# Side-chain swaps in a nanobody designed against a Peptoniphilus single-stranded DNA-binding protein

Target, single-stranded DNA-binding protein from Peptoniphilus: MNKVFLNGNLCKEPELHYTTTGKAICQVSIAVRATEDRSDFILLKAWTKTAELLCQYCNKGDKITVEGRLTSEKYQKDGKDAYISYVTIDKLAFGFKPKGGNNEN

Starting nanobody, numbered sequentially along the chain: QVQLQESGGGLEQAGDSLRLSCAASGLPLSTANMGWFRQAPGKEREFVAYILGVNGKTYYTNSVKGRFTISRDNAKNTVYLQMNSLKPEDTAVYYCARVYVDIDSDSDDYQMYWGQGTQVTVSS

Predicted starting complex, target first:
């Protein structure tokens, strides 16, 4: 089982990008309170549906809840295997009402 | 099903402007995420511009920032790409694309729908 649950604040405005194959991607870090003195900054990666939802509903500083999995990605560095870890988002939940709630019609 | 019809392509000179339209049928545009991709001869399709349905945020590839503007007219069910200061490098077939995402769905079902494309040619 590989499950991660995070609640924290987005460190920057989510930006939507596309791969050369046309898949939506968004990378952004979340600040999660670790102790009274420290926050952990955890890299999130969102693909396709979750990338678009993240960019639709979230802004810098928004508090969100993430359900996902810890992902280790292999790449070549100086001819040797190297790894980067991040959380791949499976589901989003929002801790605040969307901004549009104040512009009542 | 969802149909997308691009129009407005043509032959232009460098420095000219052109406006592409993408009319949608089958579903309203107001909640869909829509955009433009292009494919130059011998190259892979690339992202150009995108507009989100819920919040209207826009995104552009770096080479078109400041020159191209994406917009949406929900009453006409149409998305536009205003292309100013055209360059020969903008020569491509331009495709309208649409994605609908449902925040409440458990489905992984992510489908990008494509139009047929409209040719834009920019001569120097």
């Amino acid at each position: 089982m590989n499950k991660v649950f995070l609640n924290g604040n987005l460190c920057k405005e989510p930006e939507l990008h596309y791969t050369t194959t046309g898949k939506a991607i968004c990378q952004v870090s979340i600040a999660v309170r670790a102790t009274e003195d420290r926050s952990d900054f955890i890299l999130l990666k969102a693909w396709t549906k979750t990338a678009e939802l993240l960019c639709q509903y979230c802004n810098k500083g928004d508090k969100i809840t993430v359900e996902g999995r810890l992902t280790s990605e292999k790449y070549q560095k100086d001819g040797k295997d190297a790894y980067i870890s991040y959380v791949t988002i499976d589901k989003l939940a929002f801790g605040f009402k969307p901004k549009g709630g104040n512009n009542e019609n | 099903q969802v149909q997308l019809q691009e129009s407005g392509g043509g032959l232009e000179q460098a420095g000219d402007s052109l406006r592409l339209s993408c009319a949608a049928s089958g579903l309203p545009l107001s909640t869909a995420n829509m955009g433009w991709f292009r494919q130059a001869p011998g190259k892979e399709r690339e992202f150009v511009a995108y507009i989100l349905g819920v919040n209207g945020k826009t995104y552009y590839t770096n080479s078109v920032k400041g020159r191209f503007t994406i917009s949406r007219d929900n009453a006409k069910n149409t998305v536009y790409l205003q292309m100013n200061s055209l360059k020969p490098e903008d020569t491509a077939v331009y495709y309208c694309a649409r994605v609908y995402v449902d925040i409440d769905s458990d489905s992984d079902d992510y489908q990008m729908y494509w139009g047929q494309g409209t040719q834009v040619t920019v001569s120097s």

Binding was never measured; every structure and outcome here is a computed prediction.

## Y110G

With Y110G, the predicted association with the target deteriorated. In the starting design, which served as the first template, Tyr110 of CDR3 lay against target Thr48, Lys49 and Glu52 and hydrogen-bonded to Glu52. Glycine has no side chain to do either job. The variant could not be placed reliably on the target, so its own contacts remained unknown.

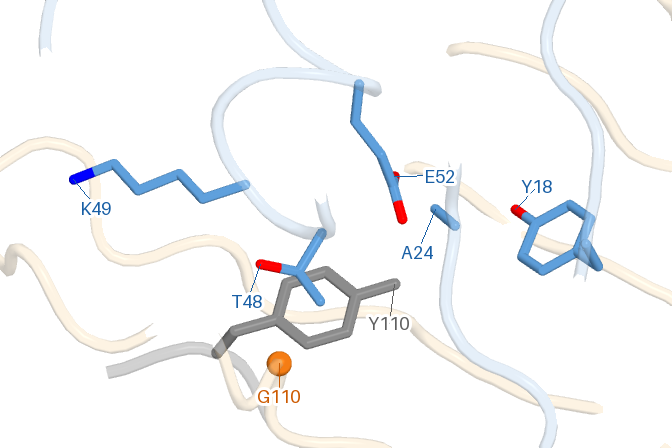
Y110G laid onto the template's pose, with the old side chain in gray, the new residue in orange and target Tyr18, Thr48, Lys49 and Glu52 in blue. In every panel, a dashed line is a polar contact in that particular model; some don't hold up in repeat predictions, and the text doesn't count them.

## V99S

The V99S variant was expected to bind far more tightly than the template, and replaced it. Val99 in CDR3 had rested against Glu52 on the target's helix, whereas serine hydrogen-bonded to it. A small hydroxyl probably suited that carboxylate better than a nonpolar side chain did. Elsewhere in the binder, Tyr50 let go of target Leu16 and Glu52, while framework Phe37 and Trp114 reached target Gly22.

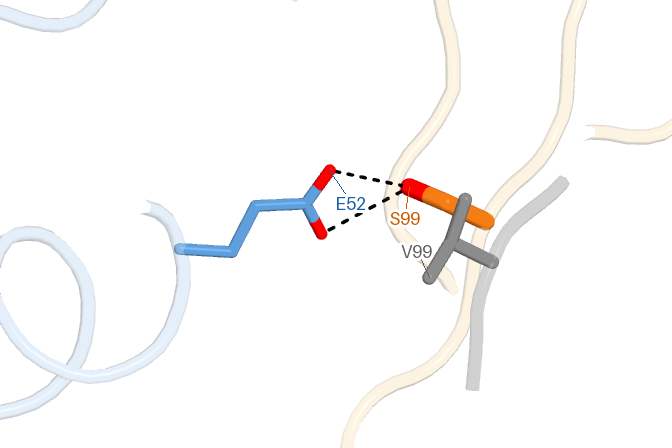
V99S beside target Glu52.

## N55W

Relative to the template, N55W weakened the predicted association and was dropped. Asn55 in CDR2 had touched target Gln56 and hydrogen-bonded to the backbone of Cys55 and Gln56. Tryptophan kept the touch but lost the bonds. Although binder Lys57 picked up the target's Cys55 backbone, a bulky ring seemed a poor substitute for a small polar group at this end of the helix.

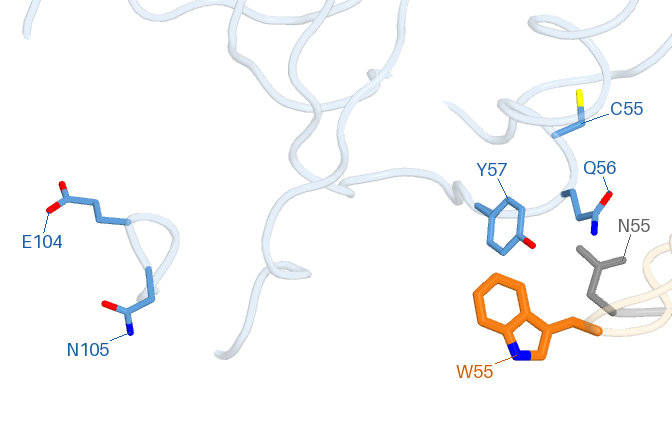
N55W with target Cys55, Gln56 and Tyr57.

## Y50W/K57Y

With Y50W/K57Y, both in CDR2, the modelled association deteriorated sharply, and the template stayed. Trp50 retained the contact with target Tyr18, added a hydrogen bond to it and reached Leu16. The new tyrosine at 57 kept lysine's hydrogen bond to target Asn59, but lost the salt bridge to Glu13 and the bond to the Cys58 backbone. Binder Ile103 also left target Leu53. Losing the positive charge was a plausible cause, though neither swap was tested alone.

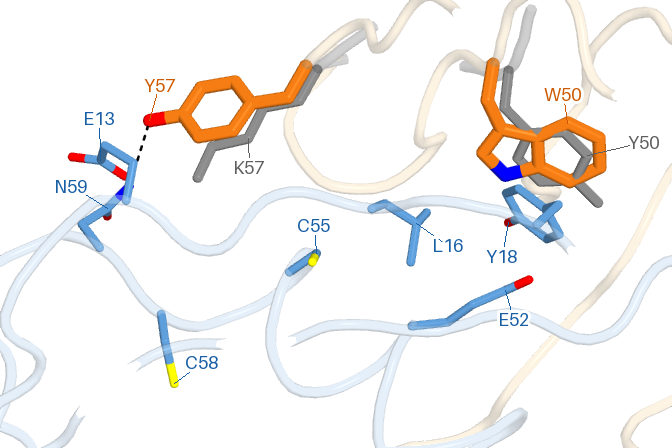
Y50W/K57Y with target Glu13, Leu16, Tyr18, Cys58 and Asn59.

## Y110D

The Y110D variant was predicted to bind far less tightly than the template and was discarded. Aspartate still touched target Thr48, but lost tyrosine's contacts with Lys49 and Glu52, including the hydrogen bond. It was probably too short to cover this patch, and its negative charge may have been unwelcome near Glu52.

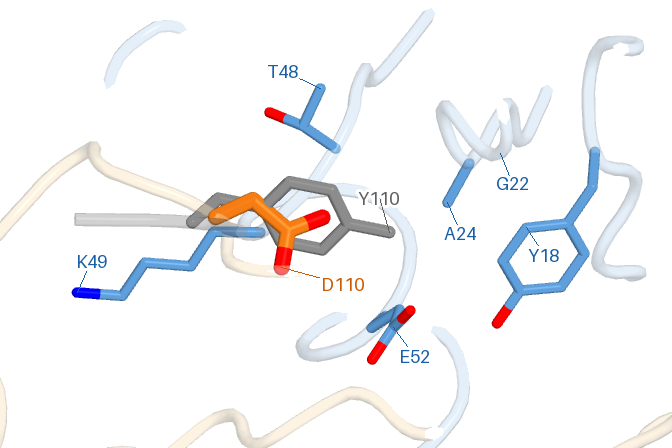
Y110D with target Thr48, Lys49 and Glu52.

## V54I

Relative to the template, V54I did not appreciably alter the computed association and was not kept. Val54 in CDR2 had leaned on target Gln56 and Tyr57, while isoleucine met only Tyr57. The extra carbon apparently offered no net benefit on this surface.

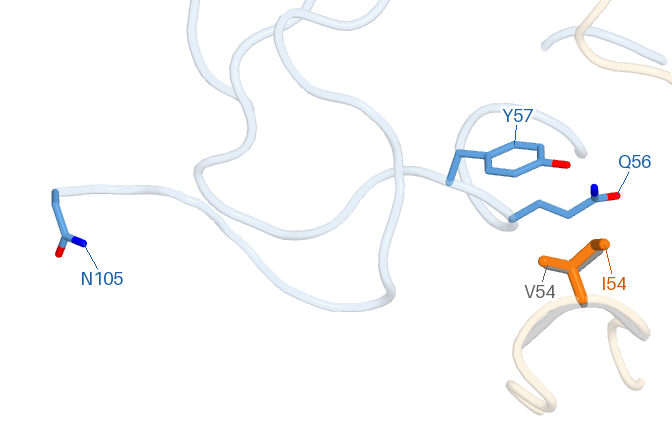
V54I with target Gln56 and Tyr57.

## N55S

With N55S, the predicted association held, and the template was unchanged. Serine gave up asparagine's bond to the target's Cys55 backbone, which binder Lys57 took over. It stayed against target Gln56 and hydrogen-bonded to it, partly through its own backbone. Unlike tryptophan, a small polar residue seemed able to preserve the local bonding.

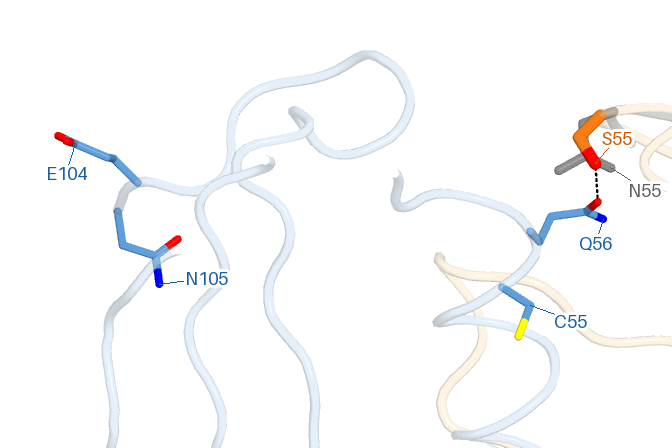
N55S with target Cys55 and Gln56.

## Y110T

The Y110T variant was expected to bind much less tightly than the template and was set aside. Threonine only grazed target Thr48, Lys49 and Glu52, and the hydrogen bond to Glu52 disappeared. Since this swap was uncharged and still offered a hydroxyl, insufficient size and reach looked like the problem it shared with glycine and aspartate.

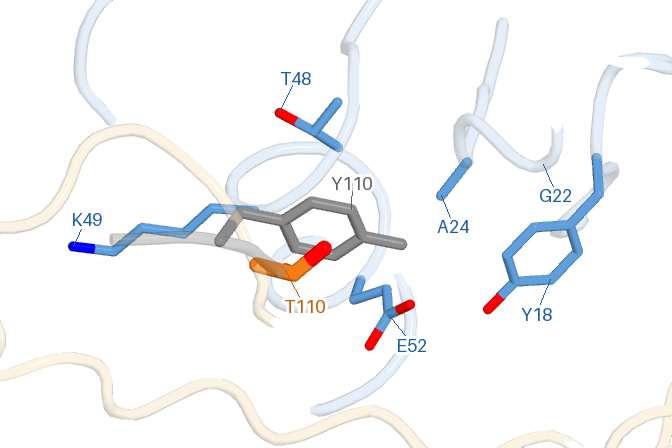
Y110T with target Thr48, Lys49 and Glu52.

## V101Y

Relative to the template, V101Y strengthened the predicted association and was carried forward alongside V99S. Tyrosine kept this CDR3 position's contacts with Lys49, Glu52 and Leu53 on the target's helix and extended to Asn102 in its C-terminal tail. The broader side chain presumably covered enough surface to outweigh the losses: binder Ile103 left target Phe94, and binder Ser107 lost its backbone hydrogen bond to Lys49.

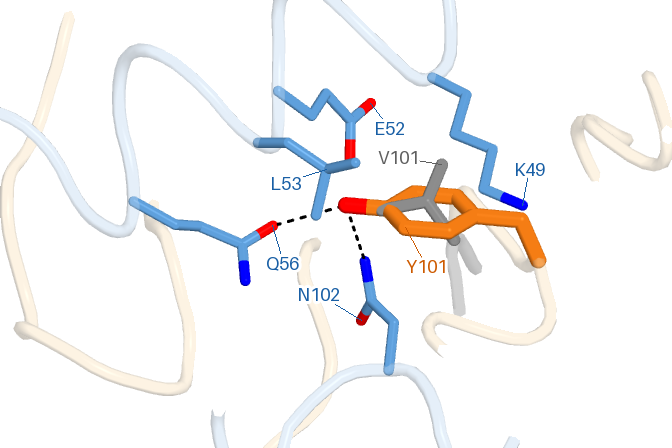
V101Y with target Lys49, Glu52, Leu53 and Asn102.

## Y110F

With Y110F, the modelled association stayed about level, so the template kept its tyrosine. Phenylalanine covered target Thr48, Lys49 and Glu52 and also touched Ala24. It could not hydrogen-bond to Glu52, but binder Tyr101 now did, and binder Ser107 regained its bond to target Lys49. Set against the smaller substitutions, this suggested that the ring mattered more than the hydroxyl, at least with Tyr101 available to compensate.

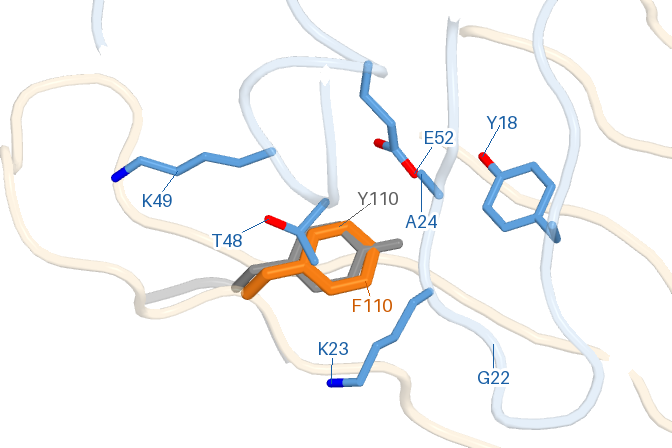
Y110F with target Ala24, Thr48, Lys49 and Glu52.

## V54L/N55S

The V54L/N55S variant was predicted to bind more tightly than the template and became the new one. Leu54, like valine, lay against target Gln56 and Tyr57. Ser55 hydrogen-bonded to Gln56 but lacked asparagine's close packing there and its bond to Cys55. Binder Lys57 gained bonds to the target backbone at Cys55 and Cys58, and binder Tyr101 gained one to Glu52, while Tyr110 eased away from that glutamate. N55S alone had been neutral on an earlier template, but leucine was never tried alone, so the gain could be assigned only to the pair.

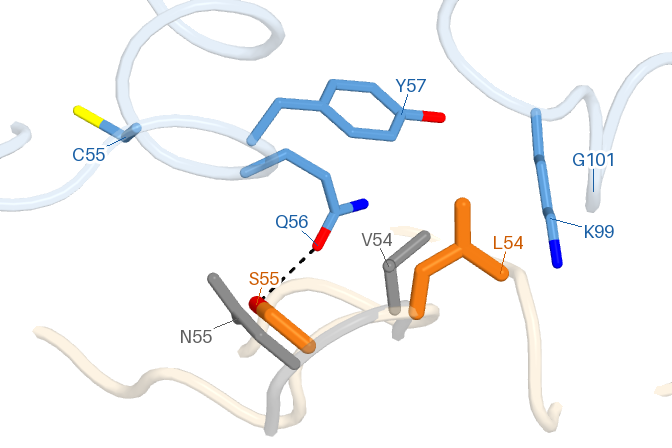
V54L/N55S with target Cys55, Gln56 and Tyr57.

## Y59N

Relative to the template, Y59N greatly weakened the computed association and was not adopted. Tyr59 in CDR2 had covered Glu15 and Leu16 in a target loop, whereas asparagine offered only a hydrogen bond to Glu15. Binder Leu52 also lost target Leu16, and binder Met112 lost Tyr18. New contacts, including those from binder Tyr50 to Leu16, did not make up the difference, which suggested that this loop needed broad nonpolar cover.

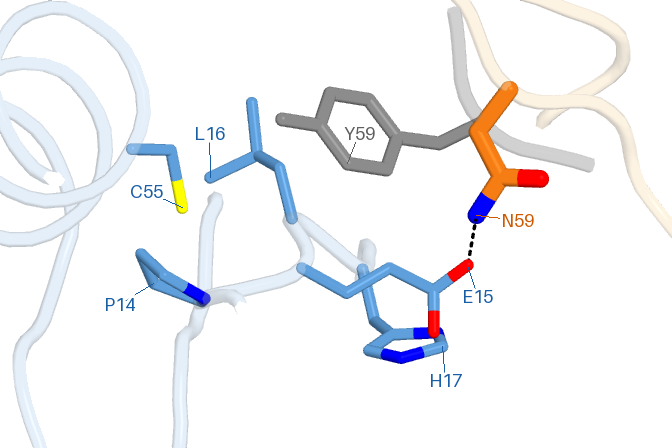
Y59N with target Glu15 and Leu16.

## N33D

With N33D, the predicted association deteriorated severely, leaving the template in place. Asn33 in CDR1 had hydrogen-bonded to target Glu52 and Gln56, but aspartate found no stable partner. The binder shifted on the target, losing contacts from its Leu54, Tyr101 and Ile103. The likely reason was that a hydrogen-bond donor had become a negative charge facing Glu52.

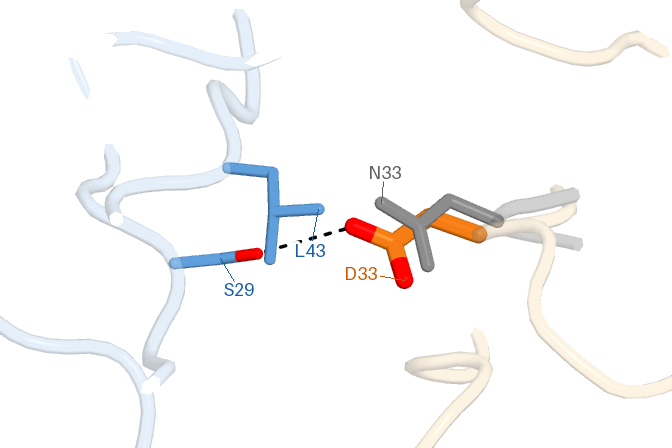
N33D, with the old binder laid onto the new pose and target Ser29 and Leu43 drawn.

## G53S/Y101L

The G53S/Y101L variant was expected to bind far less tightly than the template and was dropped. Position 53 in CDR2 only brushed target Gln56, whether glycine or serine. Leu101 kept target Leu53 but lost tyrosine's contacts with Lys49 and Glu52, including the hydrogen bond. The pose moved, with binder Leu52 and Ile103 losing contacts and Tyr110 settling back against Glu52. The direct losses were at 101, but serine could also have strained CDR2, and the effects could not be separated.

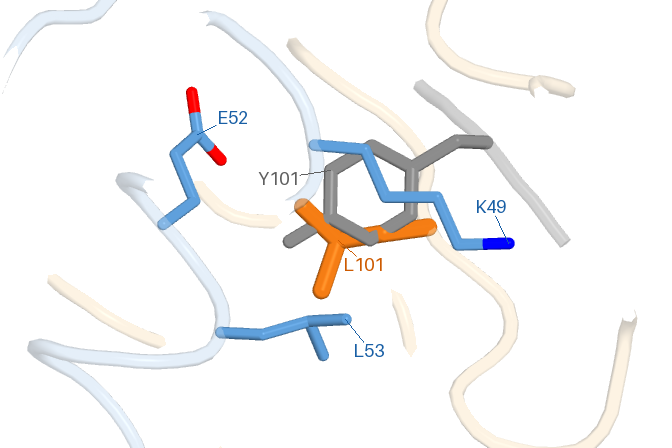
Y101L with target Lys49, Glu52 and Leu53.

## D102R

Relative to the template, D102R left the predicted association essentially unchanged and was not retained. This CDR3 position hydrogen-bonded to target Lys49 through its backbone, which probably explained why it tolerated a charge reversal. Arginine added a salt bridge to target Glu104, and binder Ser107 regained its bond to Lys49. Neither brought a clear benefit, perhaps in part because Glu104 lay in a tail likely to be mobile.

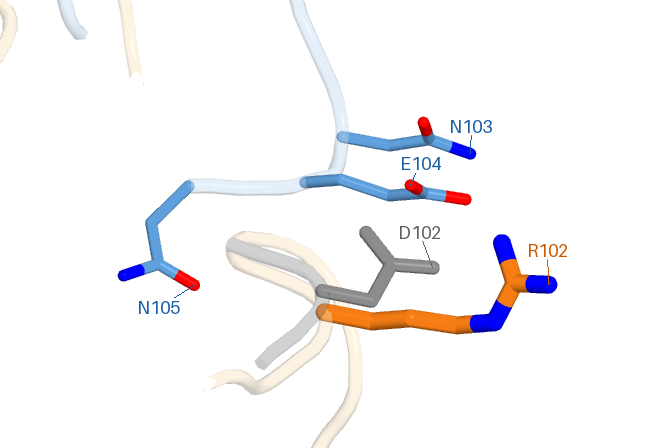
D102R with target Asn103, Glu104 and Asn105.

## L54I/Y100K

With L54I/Y100K, the modelled association held, and the template remained. Ile54 kept target Gln56 but lost Tyr57. In CDR3, Tyr100 had rested against target Glu104, while lysine only skimmed Asn105. Binder Ile103 also left the tail, but Ser55, Ser107 and Tyr110 gained contacts with the target's helix. These changes may have offset one another, and neither swap could be judged separately.

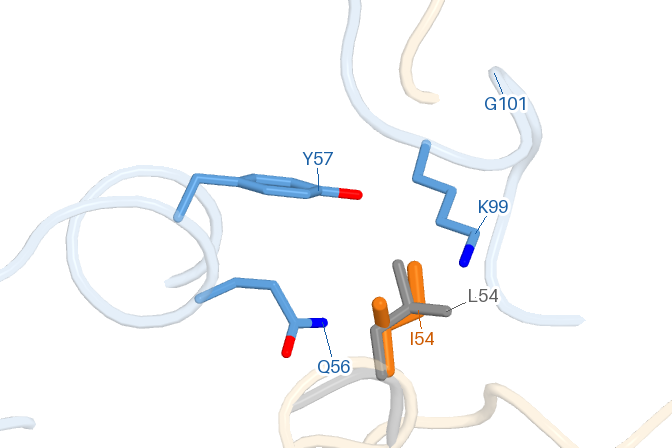
L54I with target Gln56 and Tyr57.

## The resulting design

The best design carried V54L/N55S/V99S/V101Y. It had a confidently modelled interface and was predicted to bind far more tightly than the starting nanobody.

Final sequence: QVQLQESGGGLEQAGDSLRLSCAASGLPLSTANMGWFRQAPGKEREFVAYILGLSGKTYYTNSVKGRFTISRDNAKNTVYLQMNSLKPEDTAVYYCARSYYDIDSDSDDYQMYWGQGTQVTVSS

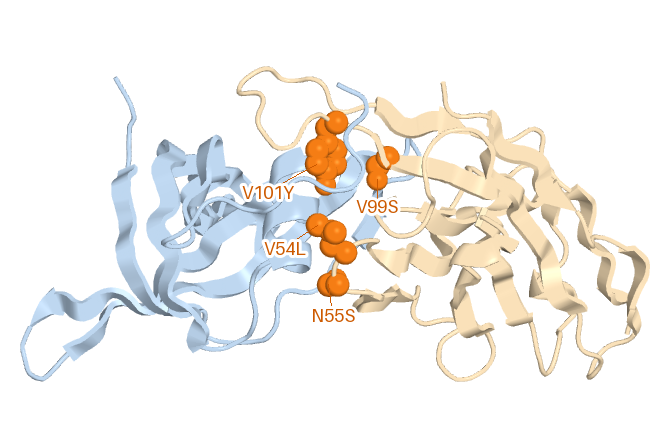
The whole final complex, with the target in pale blue, the binder in pale orange and the side chains that differ from the start as orange spheres.

## What this target wants from a binder

The predictions centred on the target helix from Lys49 to Tyr57, and above all on Glu52. They favored neutral hydrogen-bond donors around that glutamate, supplied by binder Asn33, Ser99, Tyr101 and Tyr110. They also favored aromatic cover: tyrosine over valine at 101, tyrosine or phenylalanine at 110, and tyrosine at 59 against target Glu15 and Leu16.

Near the helix's end, the preferred combination was an aliphatic residue at binder position 54 and a small polar one at 55, best as leucine with serine. Binder Lys57 looked worth keeping for its salt bridge to target Glu13, although it was never changed alone. Binder Phe37, Phe47, Tyr50 and Met112 enclosed target Tyr18, but their individual importance was untested.

The predictions argued against acidic residues at binder positions 33 and 110, small side chains at 110, asparagine at 59, tryptophan at 55, and the pairs Y50W/K57Y and G53S/Y101L. Positive charges placed toward the target's tail, at binder positions 100 and 102, were tolerated in the variants tried but brought no predicted gain.